# Nanobody variants against a polyketide cyclase

The target is a polyketide cyclase from Pseudomonadota.

Target sequence: MSFMADDCVFEANAGPDVSGTVFRGRDEVRRGFMRAWQAFPDARWSDARHFISGDRGCSEWIFSGTGVDGKIIEVAGCDLFRFQGDKIAVKNSFRKHRS

Starting nanobody, numbered sequentially along the chain: QVQLQESGGGLVQAGGSLRLSCAASGNIDDLLATGWYRQAPGKERELVASINIFDNTLYADSVKGRFTISRDNAKNTVYLQMNSLKPEDTAVYYCAASGLFSFPPTLTRPSDVDYWGQGTQVTVSS

Predicted complex (target, then binder):
Amino acid sequence: MSFMADDCVFEANAGPDVSGTVFRGRDEVRRGFMRAWQAFPDARWSDARHFISGDRGCSEWIFSGTGVDGKIIEVAGCDLFRFQGDKIAVKNSFRKHRS
Amino acid sequence: QVQLQESGGGLVQAGGSLRLSCAASGNIDDLLATGWYRQAPGKERELVASINIFDNTLYADSVKGRFTISRDNAKNTVYLQMNSLKPEDTAVYYCAASGLFSFPPTLTRPSDVDYWGQGTQVTVSS
């Protein structure tokens, strides 16, 4: 699959920095994406809705899964995209926090 | 990109079994989930079963206990073992896949699928 640019950036929904943990380049981004399934092997994004405007896009969804500690997560979230041509240059992810 | 090739369809009597295979080739390192959808005449495609790279499986209620999805990473192939087949299982079965870099990276709705196979006919006679 070639939807992400070679110099793509993934800004995770959590991490130590203001933008969360930031992964750069396809190898780091692949590892960053895989963390969701490492934490939640049954991870699922449902009820997805999308829109695109120029070089920007958004996907809204419900994230759900069972953590390795057995706790269930179910939260709304979204990805904000910046495109470069027909590829994703930045994927900036957000999730609701339930307290 | 990614190519999905189905095999194993055919005609079978009710109560019988078939095993579908879906071989993946091309840039498959980023595939996350592979599954099977089916479409009966006049109906929409519906998810039958899926499996992800962590072996988490999902089945439609109508096939639970009768169908088993599995994968063989060495052959880049996903199998659907269909037992106790019923006439209502008659449909074209499509292999489907989603990649890690998709929006979203899931197999839920047919519109979320990144790659489709060509389909294989399964016909269950009474």

All structures here are computed, and every binding outcome is a prediction drawn from a modelled interface rather than a measurement.

## P to I at position 104, D to R at 114, Y to R at 115

Determine whether predicted binding rises after these CDR3 substitutions. No, it falls, and the starting design stays.

Originally, P104 grazes target W45 and A48, D114 grazes target M1, and Y115 has no stable partner. The variant cannot be placed reliably, so its contacts offer no explanation. Losing proline's rigidity may disturb the loop.

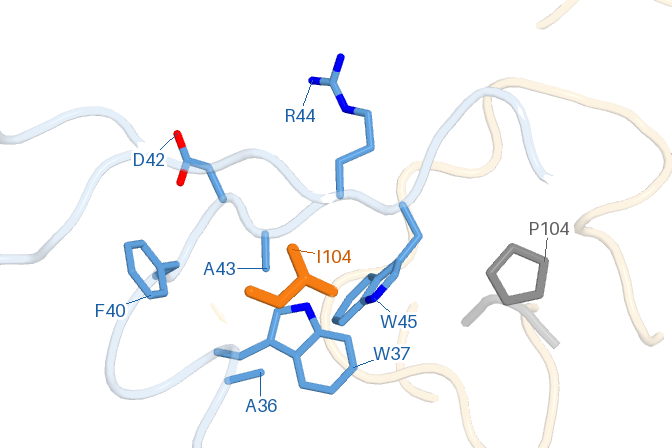
P to I at position 104, overlaid on the earlier pose near target W37, R44 and W45, with the old side chain gray, the new one orange and target residues blue. These views use one predicted model apiece and draw its polar contacts as dashes; some don't hold up in repeat predictions, and the text doesn't count them.

## S to T at position 98, T to S at 106

Would these CDR3 substitutions tighten or loosen the modelled grip on the target? Neither, likely, and the starting design is kept.

Position 98 makes no lasting contact with either side chain. T106 only brushes target R44 and W45, and S106 loses that touch. Moving a methyl group at such peripheral sites seems to matter little.

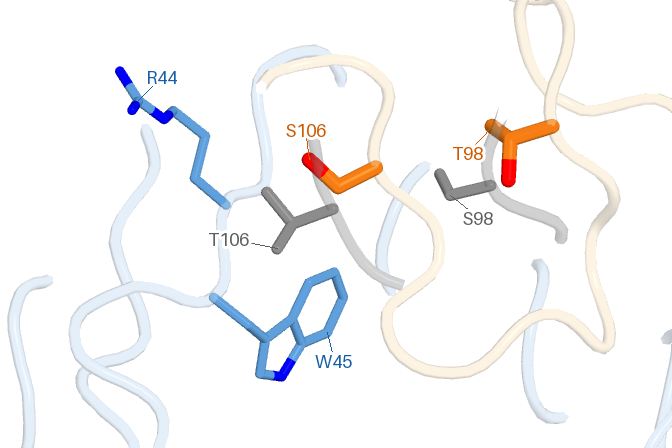
T to S at position 106 and S to T at 98, with target R44 and W45.

## I to F at position 53, S to W at 102, Y to F at 115

What consequence do these substitutions have for predicted binding? It becomes weaker, so the starting design remains.

I53 in CDR2 rests against target M34. In CDR3, S102 skims target M1 and Y115 is unengaged. The larger rings at 53 and 102 may crowd the interface, but the variant has no dependable pose to confirm this.

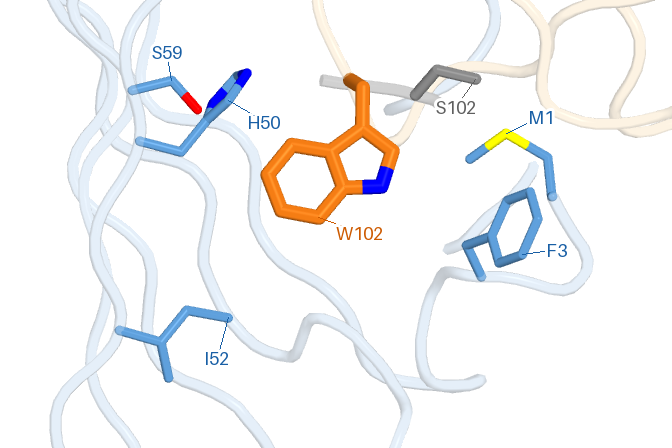
S to W at position 102, with target M1, F3, H50, I52 and S59.

## A to L at position 33, F to I at 54

Is modelled complex formation favoured or disfavoured by this pair? Strongly favoured, and the variant becomes the best design so far.

In CDR1, L33 reaches target W37, which A33 did not. In CDR2, F54 lay against target M34 and W37, whereas I54 meets W37, Q38 and P41. The pose shifts: binder L32 gains target F33, N52 gains target W37, and the D29 backbone hydrogen-bonds to target R30, though binder D30 loses its salt bridge to that arginine. Closer nonpolar packing around target W37 plausibly explains the gain, but the substitutions share the credit.

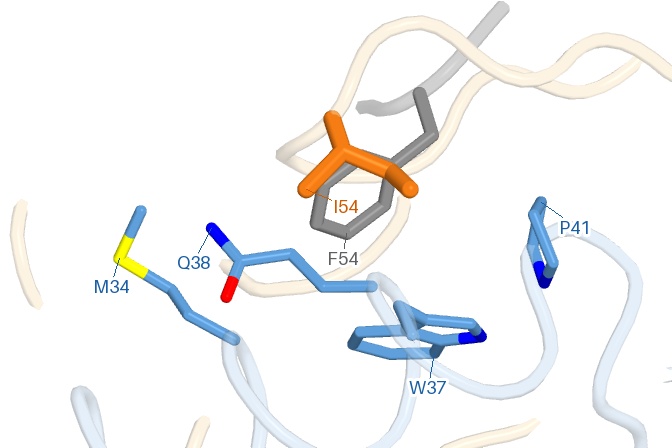
F to I at position 54, with target M34, W37, Q38 and P41.

## I to V at position 53, L to F at 58, L to Y at 100

True or false: these substitutions strengthen predicted binding. False; it gets much weaker, and they are dropped.

Beforehand, I53 covers target M34 and W37, L58 in CDR2 has no regular partner, and L100 in CDR3 nestles among target R26, V29, R30 and F33. Tyrosine may fit that site poorly, and valine may reach less far at 53, though no trustworthy pose emerges.

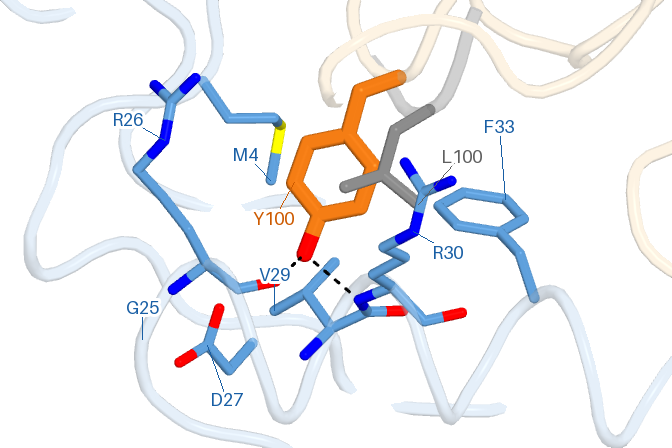
L to Y at position 100, with target R26, V29, R30 and F33.

## F to Y at position 101, P to I at 104, P to W at 105

What do these CDR3 substitutions do to predicted binding? They weaken it sharply, leaving the best design so far unchanged.

F101 had contacted target F3, M4 and R26. P104 lay against target W45, A48 and W61, and P105 against target F33 and W45. The new pose is uncertain, but removing both prolines probably costs a rigid turn suited to these aromatic residues.

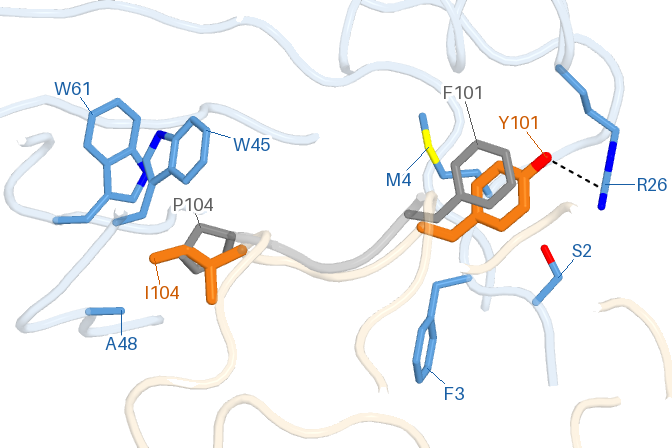
F to Y at position 101 and P to I at 104, with target F3, M4, R26, W45, A48 and W61.

## N to Y at position 56, L to D at 100, P to W at 104

Determine whether predicted binding rises after these substitutions. No, it falls steeply, and the variant is discarded.

In CDR2, Y56 adds target D42 to the P41 contact that N56 made. D100 forms a salt bridge with target R26 but gives up leucine's packing, while W104 only grazes target W45. The pose moves, and binder T106 loses its hydrogen bond to that residue's backbone. The new charge pair apparently cannot repay the lost fit.

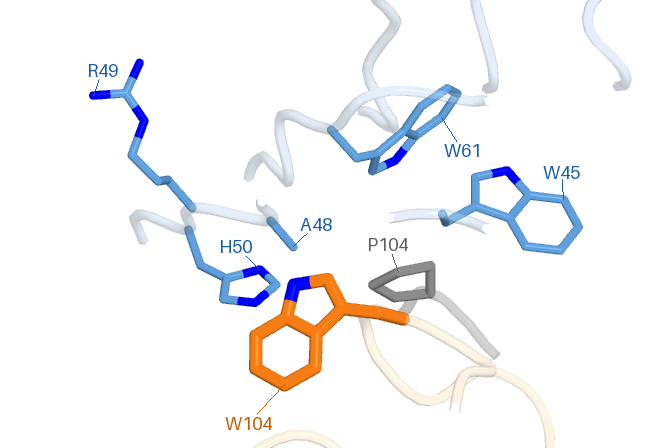
P to W at position 104, with target W45, A48, H50 and W61.

## L to I at position 31, L to K at 33, I to L at 53

Would these substitutions tighten or loosen the modelled grip? Loosen it, so they are not carried forward.

In CDR1, position 31 brushes target R30 either way. L53 keeps target M34 and W37 and adds R30. K33, however, loses leucine's contact with target W37. A charged side chain replacing that nonpolar packing is the likeliest cause, though it is not tested alone.

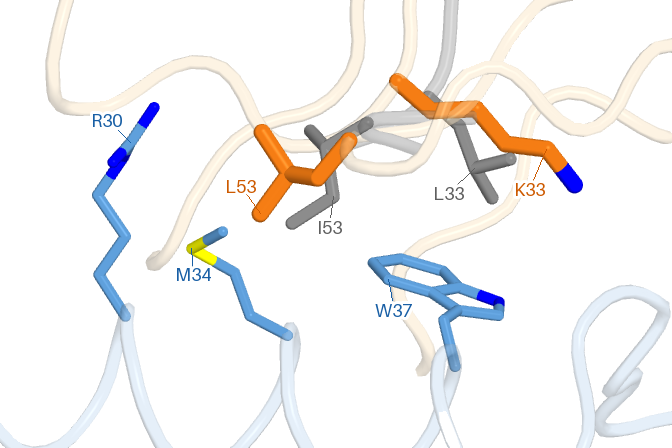
I to L at position 53 and L to K at 33, with target R30, M34 and W37.

## I to L at position 54, L to V at 100

What consequence does this pair have for predicted binding? It becomes much weaker, and the best design so far stands.

L54 trades target P41 for M34, and binder N52 loses its hydrogen bond to the target P41 backbone. The shorter V100 retains target F33 but leaves R26, V29 and R30. Neighbouring binder residues pick up some packing, yet shape and reach seem to matter even among similar hydrophobic side chains.

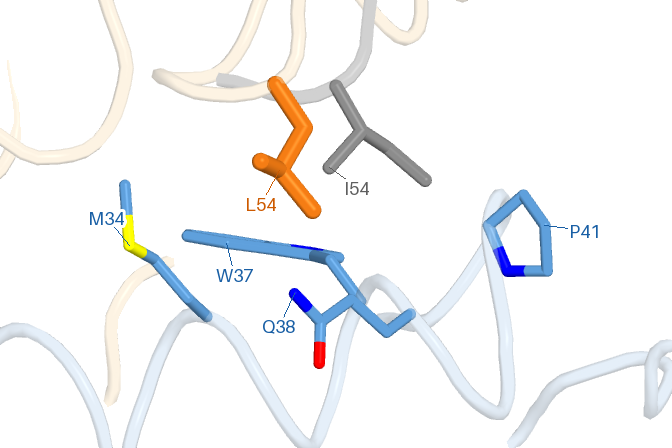
I to L at position 54, with target M34, W37, Q38 and P41.

## T to W at position 108, R to K at 109, Y to L at 115

Is modelled complex formation favoured or disfavoured by these CDR3 substitutions? Favoured, making this the best design so far.

T108 merely skimmed target W45, whereas the broad ring of W108 lies against target R44 and S46. K109 preserves arginine's hydrogen bond to the target A48 backbone, and L115 lightly meets target M1. Binder F103 gains target F33 and bonds through its backbone to target S59, while L100 and F101 lose some packing and L100 gains target M4. Both the added surface and the resettled loop may contribute.

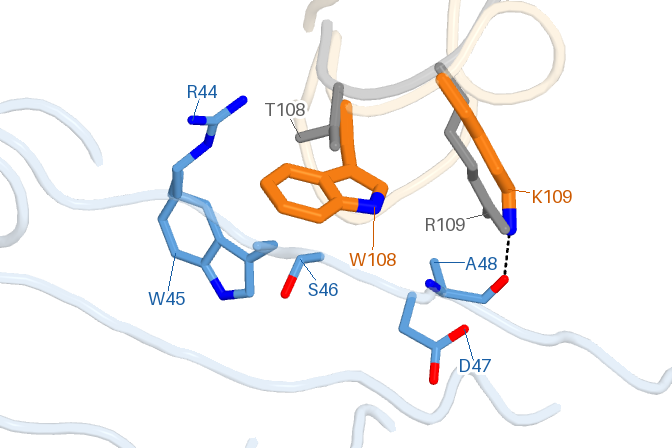
T to W at position 108 and R to K at 109, with target R44, S46 and A48.

## L to Y at position 32, N to H at 56, D to N at 114

True or false: these substitutions strengthen predicted binding. False; it gets far weaker, and none is kept.

Y32 keeps target F33 and W37 and adds R30. H56 adds target D42 and a hydrogen bond to the target P41 backbone. Position 114 stays unengaged. Meanwhile, binder F103, T106 and K109 lose contacts with target M4, W45 and A48, respectively. The local gains may come at the cost of seating CDR3.

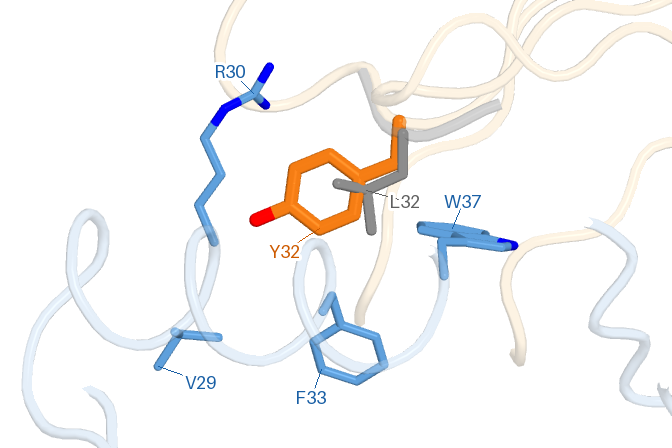
L to Y at position 32, with target V29, R30, F33 and W37.

## L to F at position 32, F to S at 103, D to P at 114

What do these substitutions do to predicted binding? They weaken it, so the best design so far is retained.

F103 had filled a largely nonpolar pocket of target M4, F33, F81, I88 and K91. S103 hydrogen-bonds to target D79 and K91 but packs only against F81. Although F32 adds target R30 and P114 reaches target M1, the emptied pocket probably outweighs these gains.

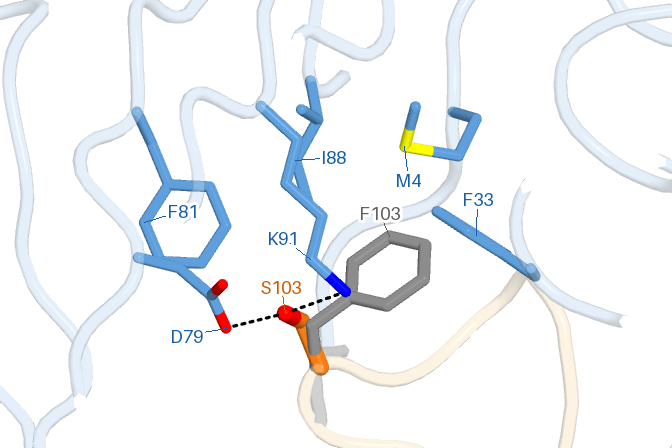
F to S at position 103, with target M4, F33, D79, F81, I88 and K91.

## S to V at position 102, K to R at 109

Determine whether predicted binding rises after this pair. No, it drops sharply, and the variant is set aside.

Unlike the unengaged S102, V102 contacts target F81 and F83 and takes over the backbone hydrogen bond to target S59. Binder F103 loses that bond, along with target M4 and F33. R109 forms a salt bridge with target D47 in place of lysine's bond to target A48. Valine seems to displace its larger neighbour from a better position.

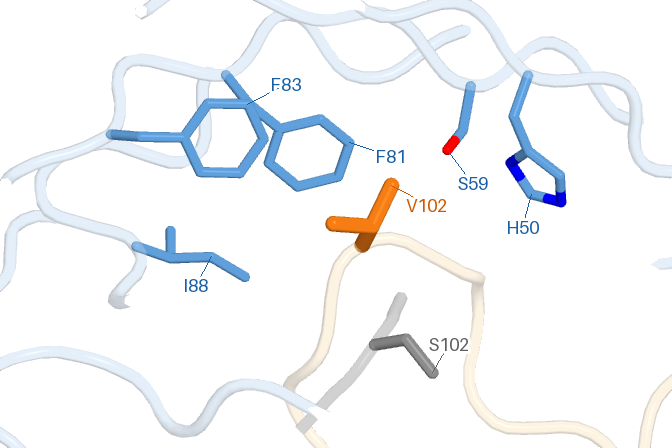
S to V at position 102, with target H50, S59, F81, F83 and I88.

## L to P at position 100, F to Y at 101

Would this pair tighten or loosen the modelled grip? Loosen it considerably, so neither substitution stays.

L100 had rested on target M4 and F33, but P100 only grazes M4. Y101 keeps phenylalanine's contact with target F3. The binder also loses polar links to target R26, R30 and S59. Proline restricts the backbone and lacks an amide hydrogen, which may misalign the loop.

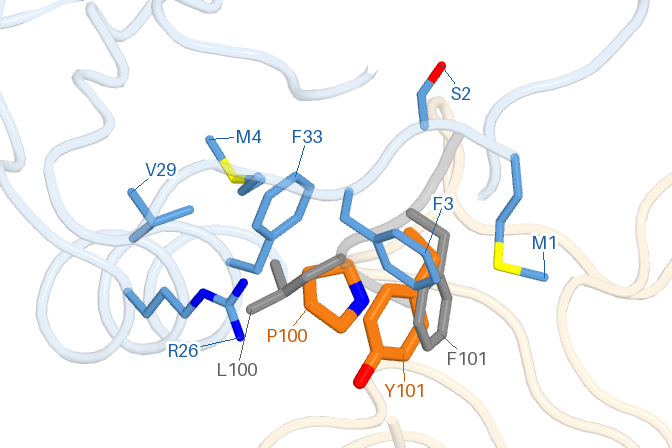
L to P at position 100 and F to Y at 101, with target F3, M4, R26 and F33.

## D to P at position 29, L to I at 58, W to F at 108

What consequence do these substitutions have for predicted binding? It becomes far weaker, and the best design so far holds.

P29 lacks the backbone hydrogen bond that D29 made to target R30. I58 loses leucine's contact with target R44, and the smaller F108 leaves target R44 and S46. Binder F103 also loses target M4, F33 and S59. With so much released, no single cause stands out.

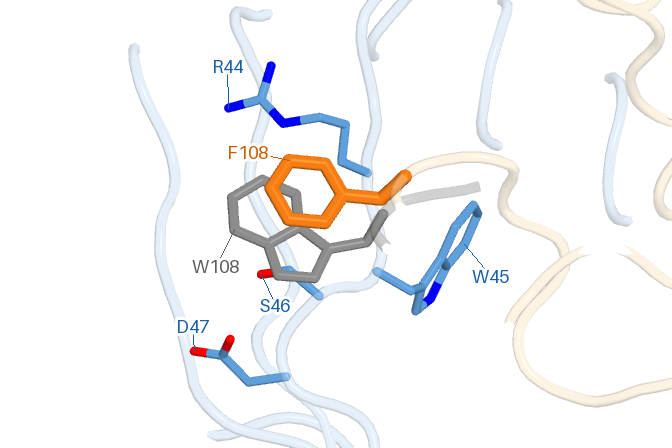
W to F at position 108, with target R44, W45, S46 and D47.

## T to S at position 106, W to D at 108, K to R at 109

Is modelled complex formation favoured or disfavoured by these CDR3 substitutions? Favoured, and all three are carried forward.

D108 replaces tryptophan's packing with a salt bridge to target R44. R109 keeps the bond to the target A48 backbone and also lies against target D47. S106 gives up threonine's packing and hydrogen bond at target W45, while binder I53 gains target R30. Charge pairing plausibly drives the gain. R109 also appeared in a weaker variant, so its value is uncertain.

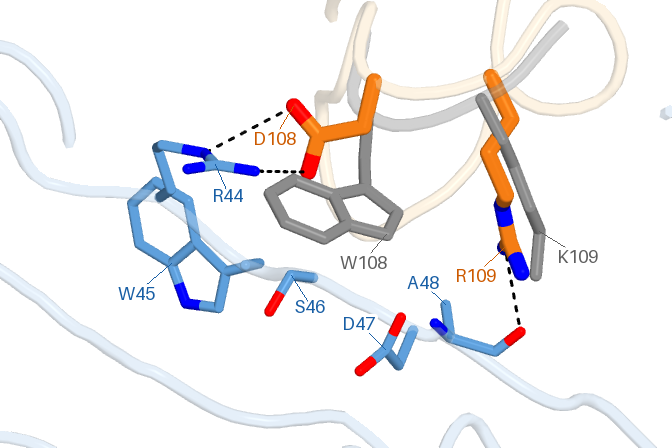
W to D at position 108 and K to R at 109, with target R44, D47 and A48.

## What the predictions favor

That last variant is the best overall, with a confidently modelled interface and much stronger predicted binding than the start. It carries the new residues L33, I54, S106, D108 and L115.

Final sequence: QVQLQESGGGLVQAGGSLRLSCAASGNIDDLLLTGWYRQAPGKERELVASINIIDNTLYADSVKGRFTISRDNAKNTVYLQMNSLKPEDTAVYYCAASGLFSFPPSLDRPSDVDLWGQGTQVTVSS

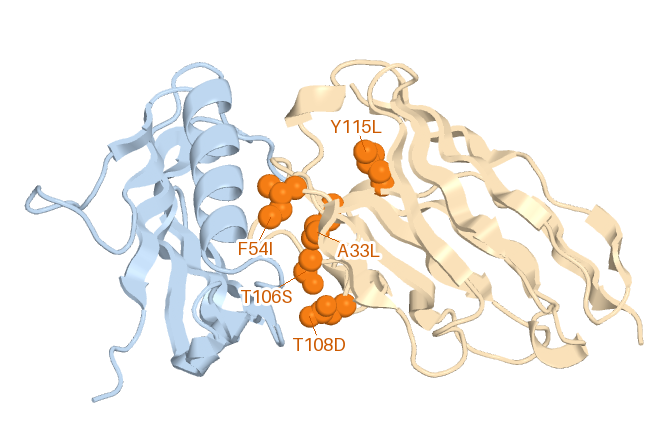
The final complex, with the target pale blue, the binder pale orange and side chains that differ from the start as orange spheres.

The predictions favor aliphatic side chains at binder positions 32, 33, 53 and 54, gathered around target W37. In CDR3, they favor L100 and F101, whose backbones pair with target M4 and F3, an aromatic F103 in the pocket by target F81 and I88, and prolines at 104 and 105 against target W45.

Around this core, the favored polar links join binder D30 to target R26, the CDR1 backbone to target R30, and N52 to the target P41 backbone. Position 108 does best engaging target R44, with aspartate or tryptophan, and a basic residue at 109 reaches the target A48 backbone.

Most substitutions come in groups, so individual blame is tentative. Still, the predictions argue against replacing L100 or the paired prolines, enlarging positions 32 or 102, and trading nonpolar packing at 33 or 103 for polar groups. New contacts tend not to pay when they unseat F103.